The surface covered by this binder was a patch of strands and neighbouring loops, where hydrophobic side chains lay among basic ones, together with the C-terminal tail of the chain shown. It belonged to a ubiquitin Mut7-C domain-containing protein from Desulfobacterales, and the binder was an antibody Fv.

Target sequence: MTAMALQLTVKLYGTLDKWVPGYQHESGCVVHLQASSTVADLIGQLGIPPRSVGIVSVNGRMARKADLLPDRAVVKVFHPIFGG

Starting Fv: VH: QVQLVQSGAEMKKPGSSVKVSCKASGGTKSYVTYDWVRQAPGQGLEWMGGIVESEGTTKYAEKFQGRLTITADRATNTAYMELSSLRFEDTAIYYCARLDYDYDLSYPENYWGQGTLVTVSS VL: DIVMTQSPLSLPVTPGEPASISCRSNQSLQYRNGIFLNNWYLQRPGQSPQVLIYFADILYPGVPDRFSGSGSGTDFTLKISRVEAEDVGVYYCMQNLQYPNTFGPGTKVDIK

The predicted pose of the binder on its target:
């Protein structure tokens, strides 16, 4: 059985755009993944090294790399920023 | 999951020193910071300083430079602050806050201790 | 030092109604492209502070969806779409762009 594909809008912050050729800051990028894909799968598809990723938000809420992505999510990916 | 338990309330005289401990139960090994924030009676929050545990790097608000020392002991999972030359104005609740960051999780976790009342009086 | 101000300082609310708290800094909190280092904390009566929002608009895990943050540059807003009794307490905005980190003076939210 073929699973439904996901369509995601991804926004990259900080220095992360350097990993994604052709990335457009104003619109972000649209990414297609298989159903049941995780935040980690998205990062891998984009070619961003896992250690270059800090906070990820999915529809405005912090997400872990193991979290499943809902279809049509807006995903924001930040480079690491430390401090309390 | 992580709990921060601070040492108990202190009654101090002007000119003396206080050392407050902040013990964490668990947490990540990747990146850990501690910050100390105080709150005088009826007042707001005031950041005092912080430490990056793995590096030992400290930062202090200028008003505390010279009399505040922040340390962290990875072996005991405990952070400390020591404030010397105490004044009446240092009467406050002192909070520790810990940030656990694990690159593999992409998920900073923020914890606060229960606070330690330090009363400076004659 | 970056000065943080808040408005109003006291906010009496009726449960079920919306609430809005403004925070302003005297310099931009932009760290990098699209990143604003403004956080929001809640301190309930008799309790330690807890973080609600990172980076102006990202909800910390476990924070109810009725809370939202917005803003950029020097102007930031915390909103509660429908206030509940448990939302009583003092709300602080904070910047951690520069040392010393600084908090706003707090907004006391209380039931009318």
């Amino acid at each position: 059985m073929t699973a439904m594909a996901l369509q995601l809008t991804v926004k990259l912050y900080g220095t992360l755009d350097k990993w994604v050729p052709g990335y457009q800051h104003e619109s972000g990028c649209v990414v297609h993944l298989q159903a049941s894909s995780t935040v980690a799968d998205l990062i891998g598809q984009l070619g961003i090294p896992p250690r270059s990723v800090g906070i990820v938000s999915v529809n405005g809420r912090m997400a872990r790399k193991a979290d499943l992505l809902p279809d049509r999510a807006v995903v924001k990916v930040f480079h690491p920023i430390f401090g309390g | 999951q992580v709990q921060l338990v601070q040492s108990g309330a202190e009654m101090k005289k002007p000119g003396s020193s206080v050392k407050v401990s902040c013990k964490a139960s668990g947490g990540t090994k990747s990146y850990v910071t501690y910050d100390w924030v105080r709150q005088a009676p009826g007042q707001g929050l005031e950041w005092m300083g912080g430490i990056v545990e793995s590096e030992g790097t400290t930062k202090y608000a200028e008003k505390f430079q010279g009399r505040l020392t922040i340390t962290a002991d990875r072996a005991t999972n405990t952070a400390y602050m020591e404030l010397s030359s105490l004044r009446f104005e240092d009467t406050a609740i002192y909070y520790c806050a810990r940030l656990d960051y694990d690159y593999d999780l992409s998920y900073p976790e923020n914890y606060w201790g229960q606070g330690t009342l330090v009363t400076v009086s004659s | 030092d970056i000065v943080m101000t808040q408005s109003p300082l006291s906010l009496p609310v009726t449960p079920g109604e919306p609430a809005s708290i403004s925070c302003r800094s005297n310099q931009s909190l932009q760290y990098r492209n699209g990143i604003f280092l403004n956080n929001w904390y809640l301190q309930r009566p008799g309790q330690s502070p807890q973080v609600l929002i990172y980076f102006a608009d990202i909800l910390y895990p476990g924070v109810p969806d009725r809370f939202s943050g917005s803003g950029s540059g020097t102007d930031f807003t915390l909103k509660i779409s429908r206030v509940e009794a448990e939302d009583v307490g003092v709300y602080y905005c904070m910047q951690n762009l520069q040392y010393p980190n600084t908090f706003g003076p707090g907004t006391k939210v209380d039931i009318k």

Every structure and binding outcome here came from computational prediction, not measurement. Numbering runs sequentially along each chain, with binder residues marked VH or VL. Each step made one substitution in the current lead, initially the starting Fv, and only improvements were carried forward.

Step 1, VH S106P, greatly weakened predicted affinity. The serine, in CDR-H3, had rested against target Lys65, whereas the variant could not be placed reliably on the target. Proline restricts the backbone and removes its amide hydrogen, which may have disfavored the loop's binding shape.

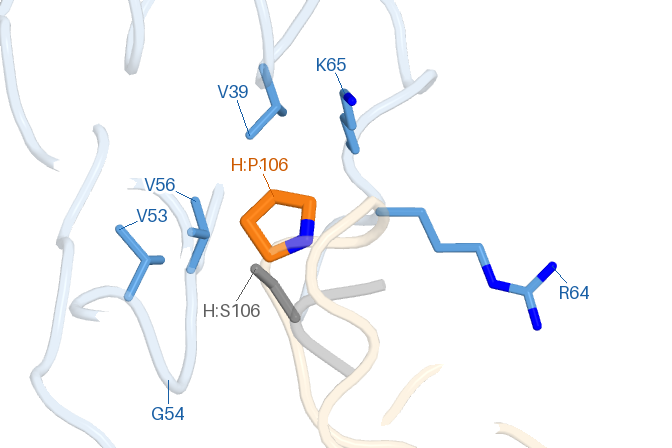
VH S106P near target Val53, Gly54, Arg64 and Lys65, with the old side chain gray, the new one orange and target residues blue. Each close-up shows one of several predicted models, with close polar atoms joined by dashes; a bond that most other predictions lack is treated as absent in the text.

With VH L99S in step 2, the modelled association deteriorated. This CDR-H3 leucine had only grazed target Gly83 and Gly84. Serine made no lasting contact, and VL Tyr41 lost its hydrogen bond to the target's Gly84 backbone. The leucine's bulk may have helped seat the tail.

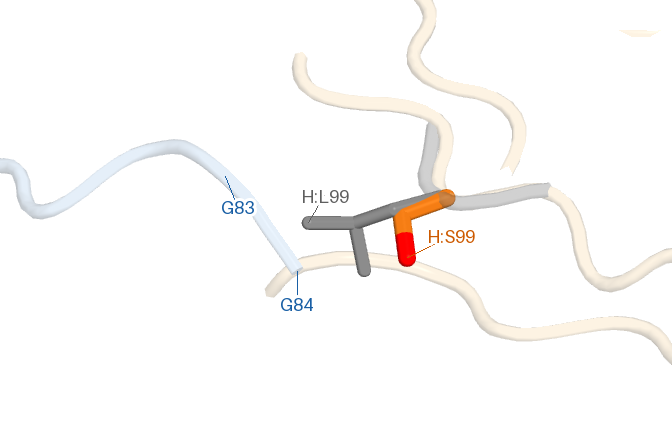
VH L99S beside target Gly83 and Gly84.

Benchmarked against the current lead, VL F55W in step 3 ranked far lower for predicted binding. The CDR-L2 phenylalanine had nestled against target Ile55, Phe78 and Ile81. No trustworthy arrangement emerged with tryptophan, whose larger ring perhaps did not fit this hydrophobic cluster.

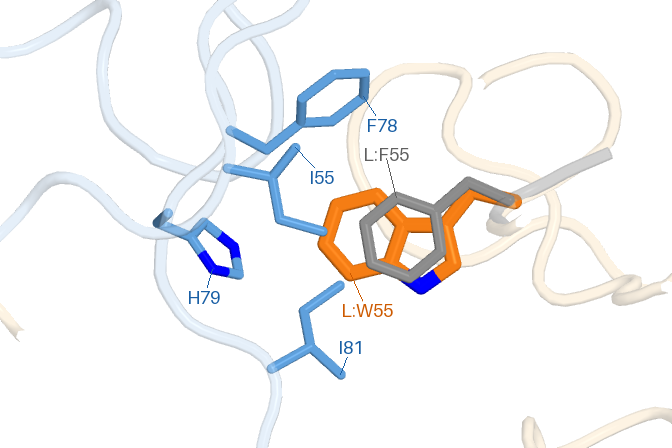
VL F55W among target Ile55, Phe78, His79 and Ile81.

In step 4, VL L37F undermined the computed interaction. Leucine in CDR-L1 had touched target Ile81, but the variant's placement was uncertain. Since both side chains are hydrophobic, size or shape was the likelier problem.

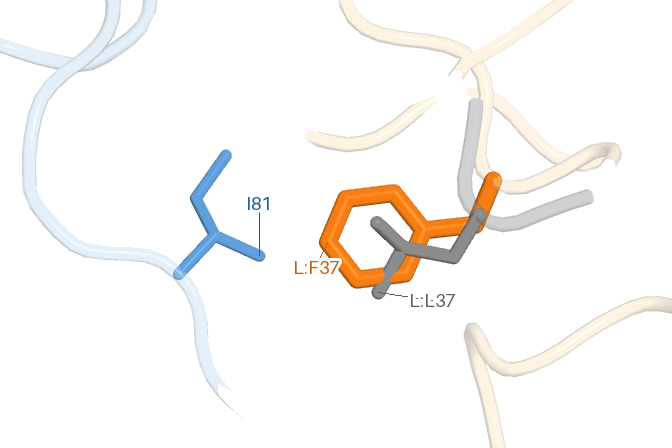
VL L37F next to target Ile81.

In step 5 of the screen, VL Y31M was predicted to weaken binding. The CDR-L1 tyrosine had also lain against target Ile81. Methionine left the binding geometry unresolved, suggesting that a flexible chain was a poor substitute for a flat ring.

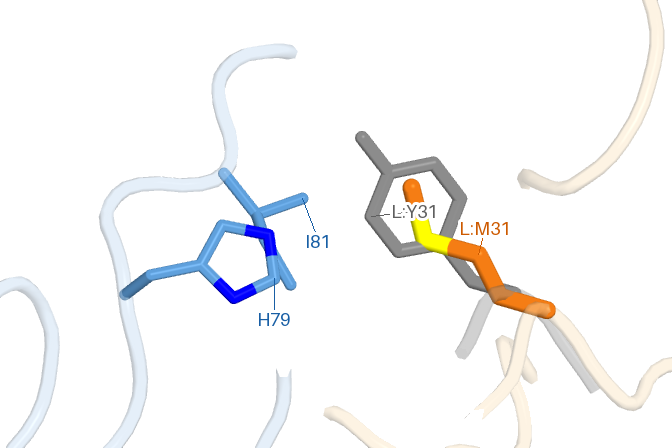
VL Y31M, overlaid on the earlier pose, with target His79 and Ile81.

VL Y31I, in step 6, weakened predicted binding too. Again no dependable model showed what replaced the tyrosine's contact with target Ile81. Isoleucine is branched and strongly hydrophobic, so hydrophobicity alone appeared insufficient here.

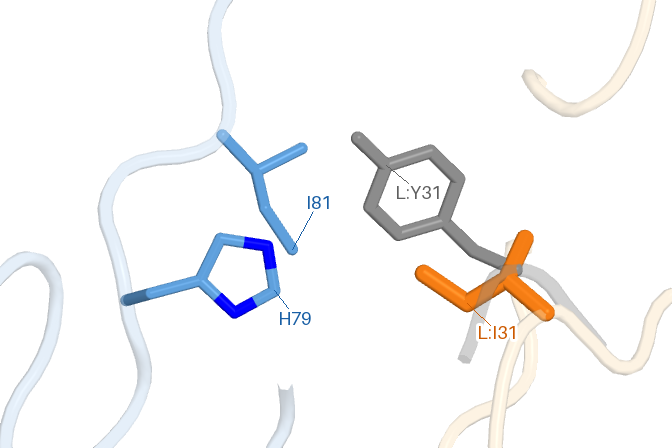
VL Y31I, overlaid on the earlier pose, with target His79 and Ile81.

Step 7, VL D57P, sharply reduced expected affinity. The CDR-L2 aspartate had formed a salt bridge with target Lys76, and the variant had no reliable binding geometry. Proline both removed the charge and constrained the backbone, and either could have mattered.

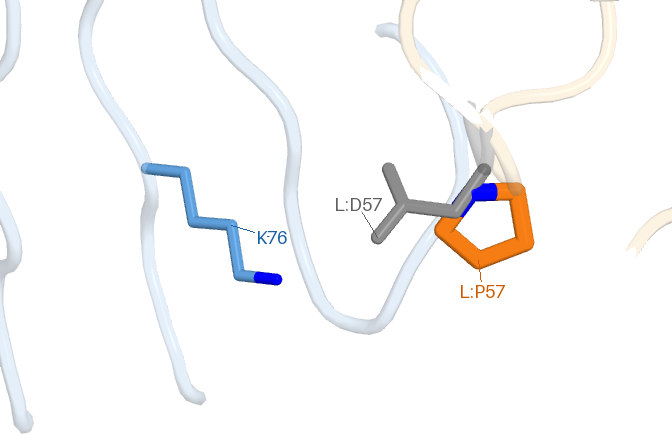
VL D57P beside target Lys76.

With VH T33V in step 8, the modelled association seemed to hold, and the current lead was retained. Neither residue at this CDR-H1 position engaged the target steadily. The hydrogen bond from VL Tyr41 to target Gly84 disappeared again, suggesting that its loss alone did not explain step 2.

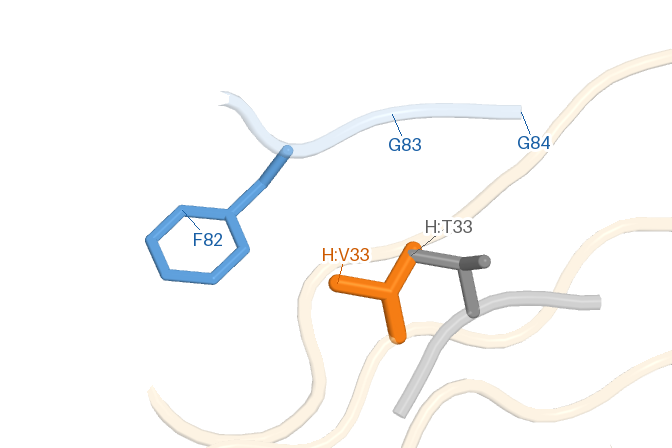
VH T33V near target Phe82, Gly83 and Gly84.

Compared with the current lead, VH S106G in step 9 ranked higher for predicted binding and was carried forward. The serine's packing against target Lys65 gave way to glancing contacts with target Gly54, Ala63 and Lys65, which did not explain the gain. Glycine's small size and backbone freedom may have let CDR-H3 settle more comfortably, consistent with the proline result.

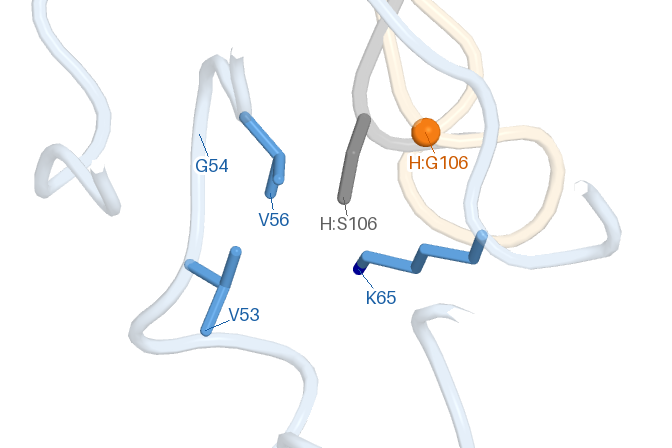
VH S106G with target Val53, Gly54, Val56 and Lys65.

Owing to VH L105P in step 10, the computed interaction was undermined. The leucine's backbone, in CDR-H3, had hydrogen-bonded to that of target Lys65. Proline, which has no amide hydrogen to donate, merely packed there. VH Tyr103 also lost its backbone hydrogen bond to that lysine, while VH Tyr101 traded a bond to the target's Val53 backbone for contact with target Pro80. New packing apparently could not repay the lost hydrogen bonds.

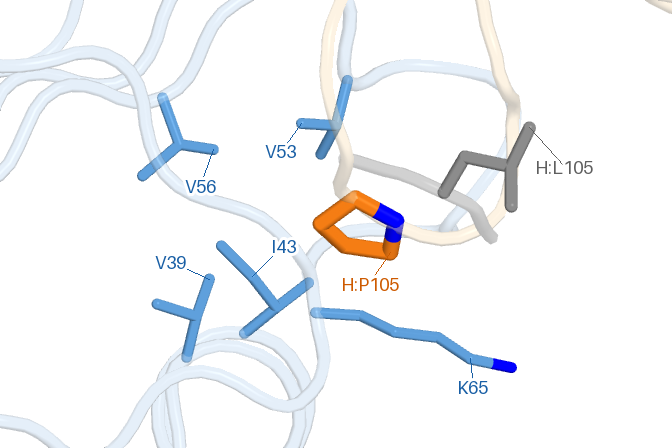
VH L105P near target Val53, Val56 and Lys65, with the earlier binder overlaid on the new pose.

In step 11, VL Y31N was predicted to weaken binding. Asparagine gave up the contact with target Ile81 and found no steady replacement, probably being too short and polar. VL Asn33 gained contact with target Gly14, but VL Leu59 lost its backbone pairing with target Met62.

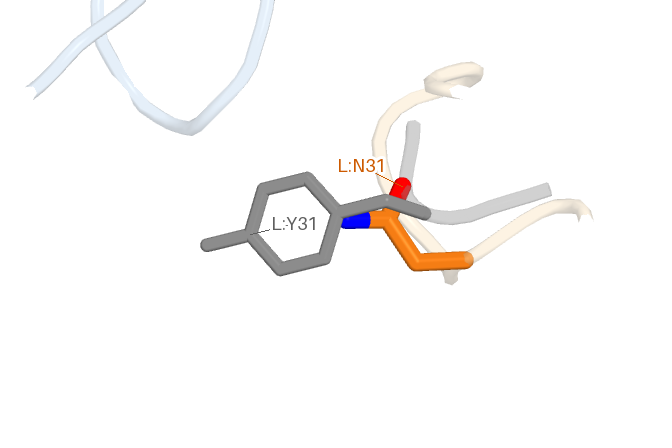
VL Y31N, with the earlier binder overlaid on the new pose and no target residue near enough to draw.

VH G106K weakened modelled binding in step 12. Lysine only brushed target Arg64, replacing glycine's light contacts. The hydrogen bonds from VH Tyr101 to target Val53 and from VH Tyr103 to target Lys65 were lost. In exchange, VH Tyr101 touched target Pro80 and bonded to the target's Ile81 backbone, and VH Leu105 leaned on target Lys65. A long, positive side chain beside basic target residues plausibly displaced the loop.

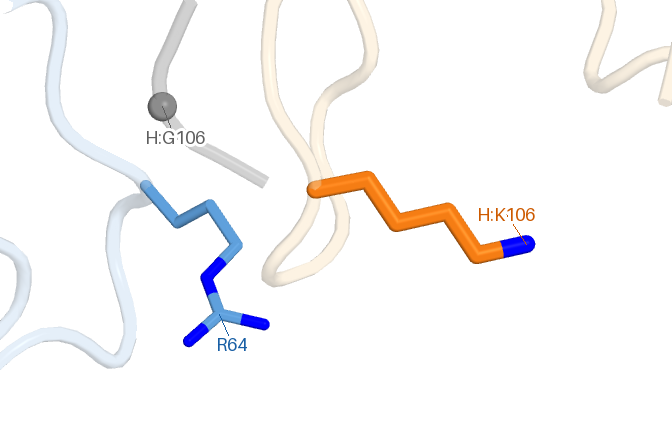
VH G106K near target Arg64, with the earlier binder overlaid on the new pose.

Step 13, VH Y31N, lowered predicted affinity. At this CDR-H1 position, asparagine still touched target Phe82 as tyrosine had, and VL Ile58 gained contact with target Ile55. The contacts alone gave no explanation, though an aromatic ring probably partnered the phenylalanine better than a small amide.

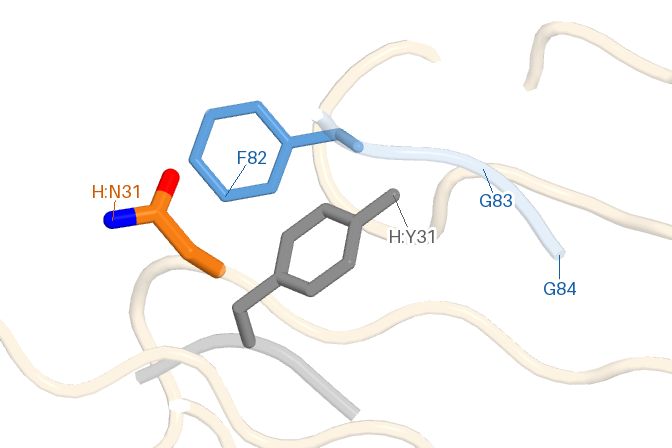
VH Y31N beside target Phe82, Gly83 and Gly84.

With VL F55Y in step 14, the modelled association improved, and the variant became the current lead. Tyrosine preserved the packing against target Ile55, Phe78 and Ile81 and added a hydrogen bond to the backbone of that Ile81. VL Ile58 also reached target Ile55. Unlike tryptophan, tyrosine kept the original ring shape, and its hydroxyl likely supplied the gain by satisfying a polar group at the cluster's edge.

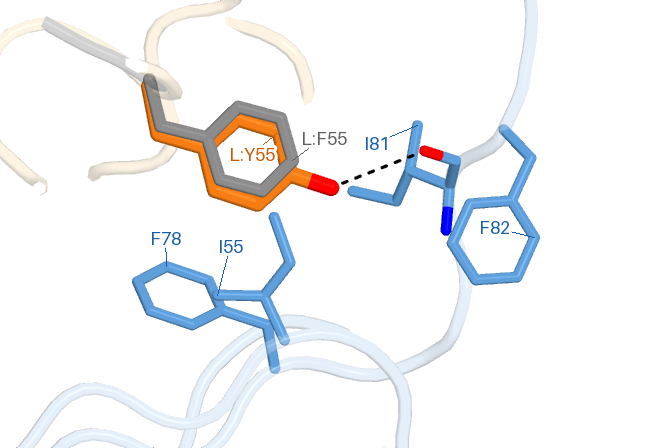
VL F55Y among target Ile55, Phe78, Ile81 and Phe82.

Set against the current lead, VL Y54F in step 15 ranked higher for computed binding and was kept. This framework position lay against target Ile55 and Met62 both before and after, so the contacts did not reveal the cause. Removing a hydroxyl may have lowered the cost of burying the ring against nonpolar side chains.

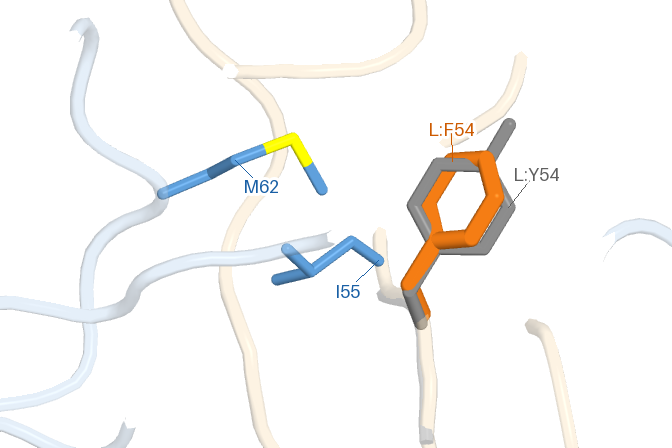
VL Y54F beside target Ile55 and Met62.

In step 16, the predicted interaction was undermined by VL D57N. By then the aspartate only skimmed target Gly60 and Lys76, and asparagine kept just the faint contact with the glycine. Because the two side chains are similar in shape, the result pointed to charge attraction toward the lysine, which proline had also removed.

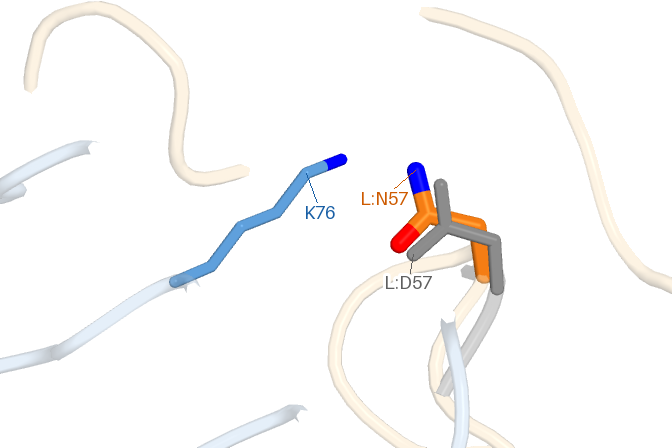
VL D57N near target Lys76.

In step 17 of the screen, VL Y31E was predicted to weaken binding greatly. Tyrosine in the current lead covered target His79 and Ile81, whereas glutamate held no steady contact. VL Asn33 replaced VL Arg32 against target Gly14, and VL Tyr60 lost its backbone hydrogen bond to target Arg61. Placing a charge beside a largely nonpolar patch may have compounded the loss of the ring.

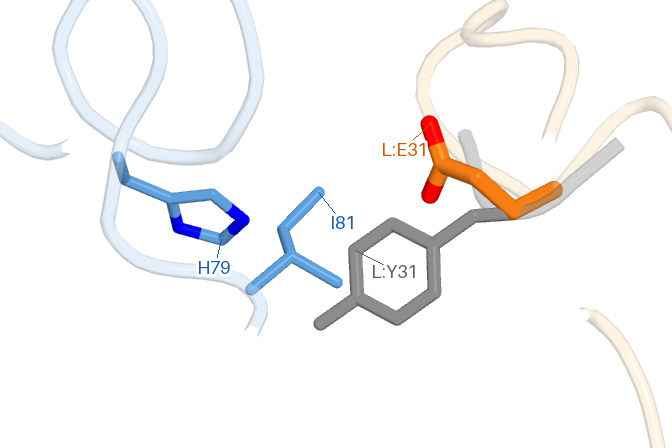
VL Y31E near target His79 and Ile81.

The best design combined VH S106G, VL F55Y and VL Y54F. It ranked far above the starting Fv for predicted binding, and its interface was modelled with confidence.

Final Fv: VH: QVQLVQSGAEMKKPGSSVKVSCKASGGTKSYVTYDWVRQAPGQGLEWMGGIVESEGTTKYAEKFQGRLTITADRATNTAYMELSSLRFEDTAIYYCARLDYDYDLGYPENYWGQGTLVTVSS VL: DIVMTQSPLSLPVTPGEPASISCRSNQSLQYRNGIFLNNWYLQRPGQSPQVLIFYADILYPGVPDRFSGSGSGTDFTLKISRVEAEDVGVYYCMQNLQYPNTFGPGTKVDIK

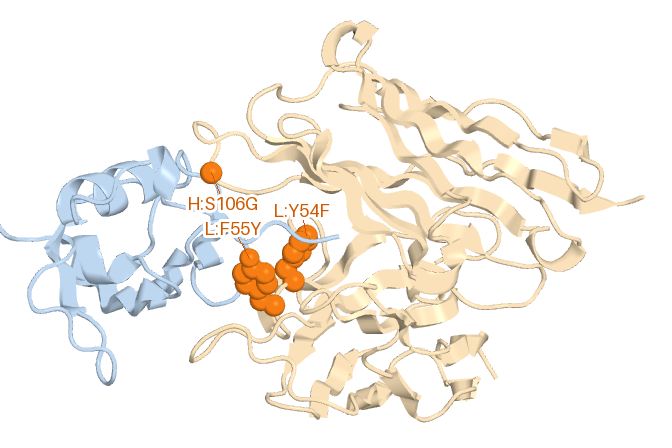
The final complex, with the target pale blue, the binder pale orange and the side chains changed from the start as orange spheres.

Taken together, the predictions favored close-fitting hydrophobic cover for target Ile55, Met62, Phe78, Ile81 and Phe82. They preferred phenylalanine at VL 54, leucine at VL 37 and VH 99, and tyrosine at VL 31, VH 31 and VL 55, where the last could also hydrogen-bond to the target backbone. VL Ile35, VL Ile58, VH Tyr107 and VH Pro108 added to this cover but were never varied.

Around that core, the models favored backbone hydrogen bonds from VH Tyr103 and Leu105 to target Lys65, with glycine at VH 106, and from VL Leu59 and Tyr60 to the target stretch from Gly60 to Met62. Acidic residues suited the basic rim, with VL Asp57 near target Lys76 and the untested VL Asp65 paired with target Arg61. The predictions argued against proline at VH 105, VH 106 or VL 57, lysine at VH 106, phenylalanine at VL 37, tryptophan at VL 55, neutralizing VL Asp57, and giving up the aromatic ring at position 31 of either chain.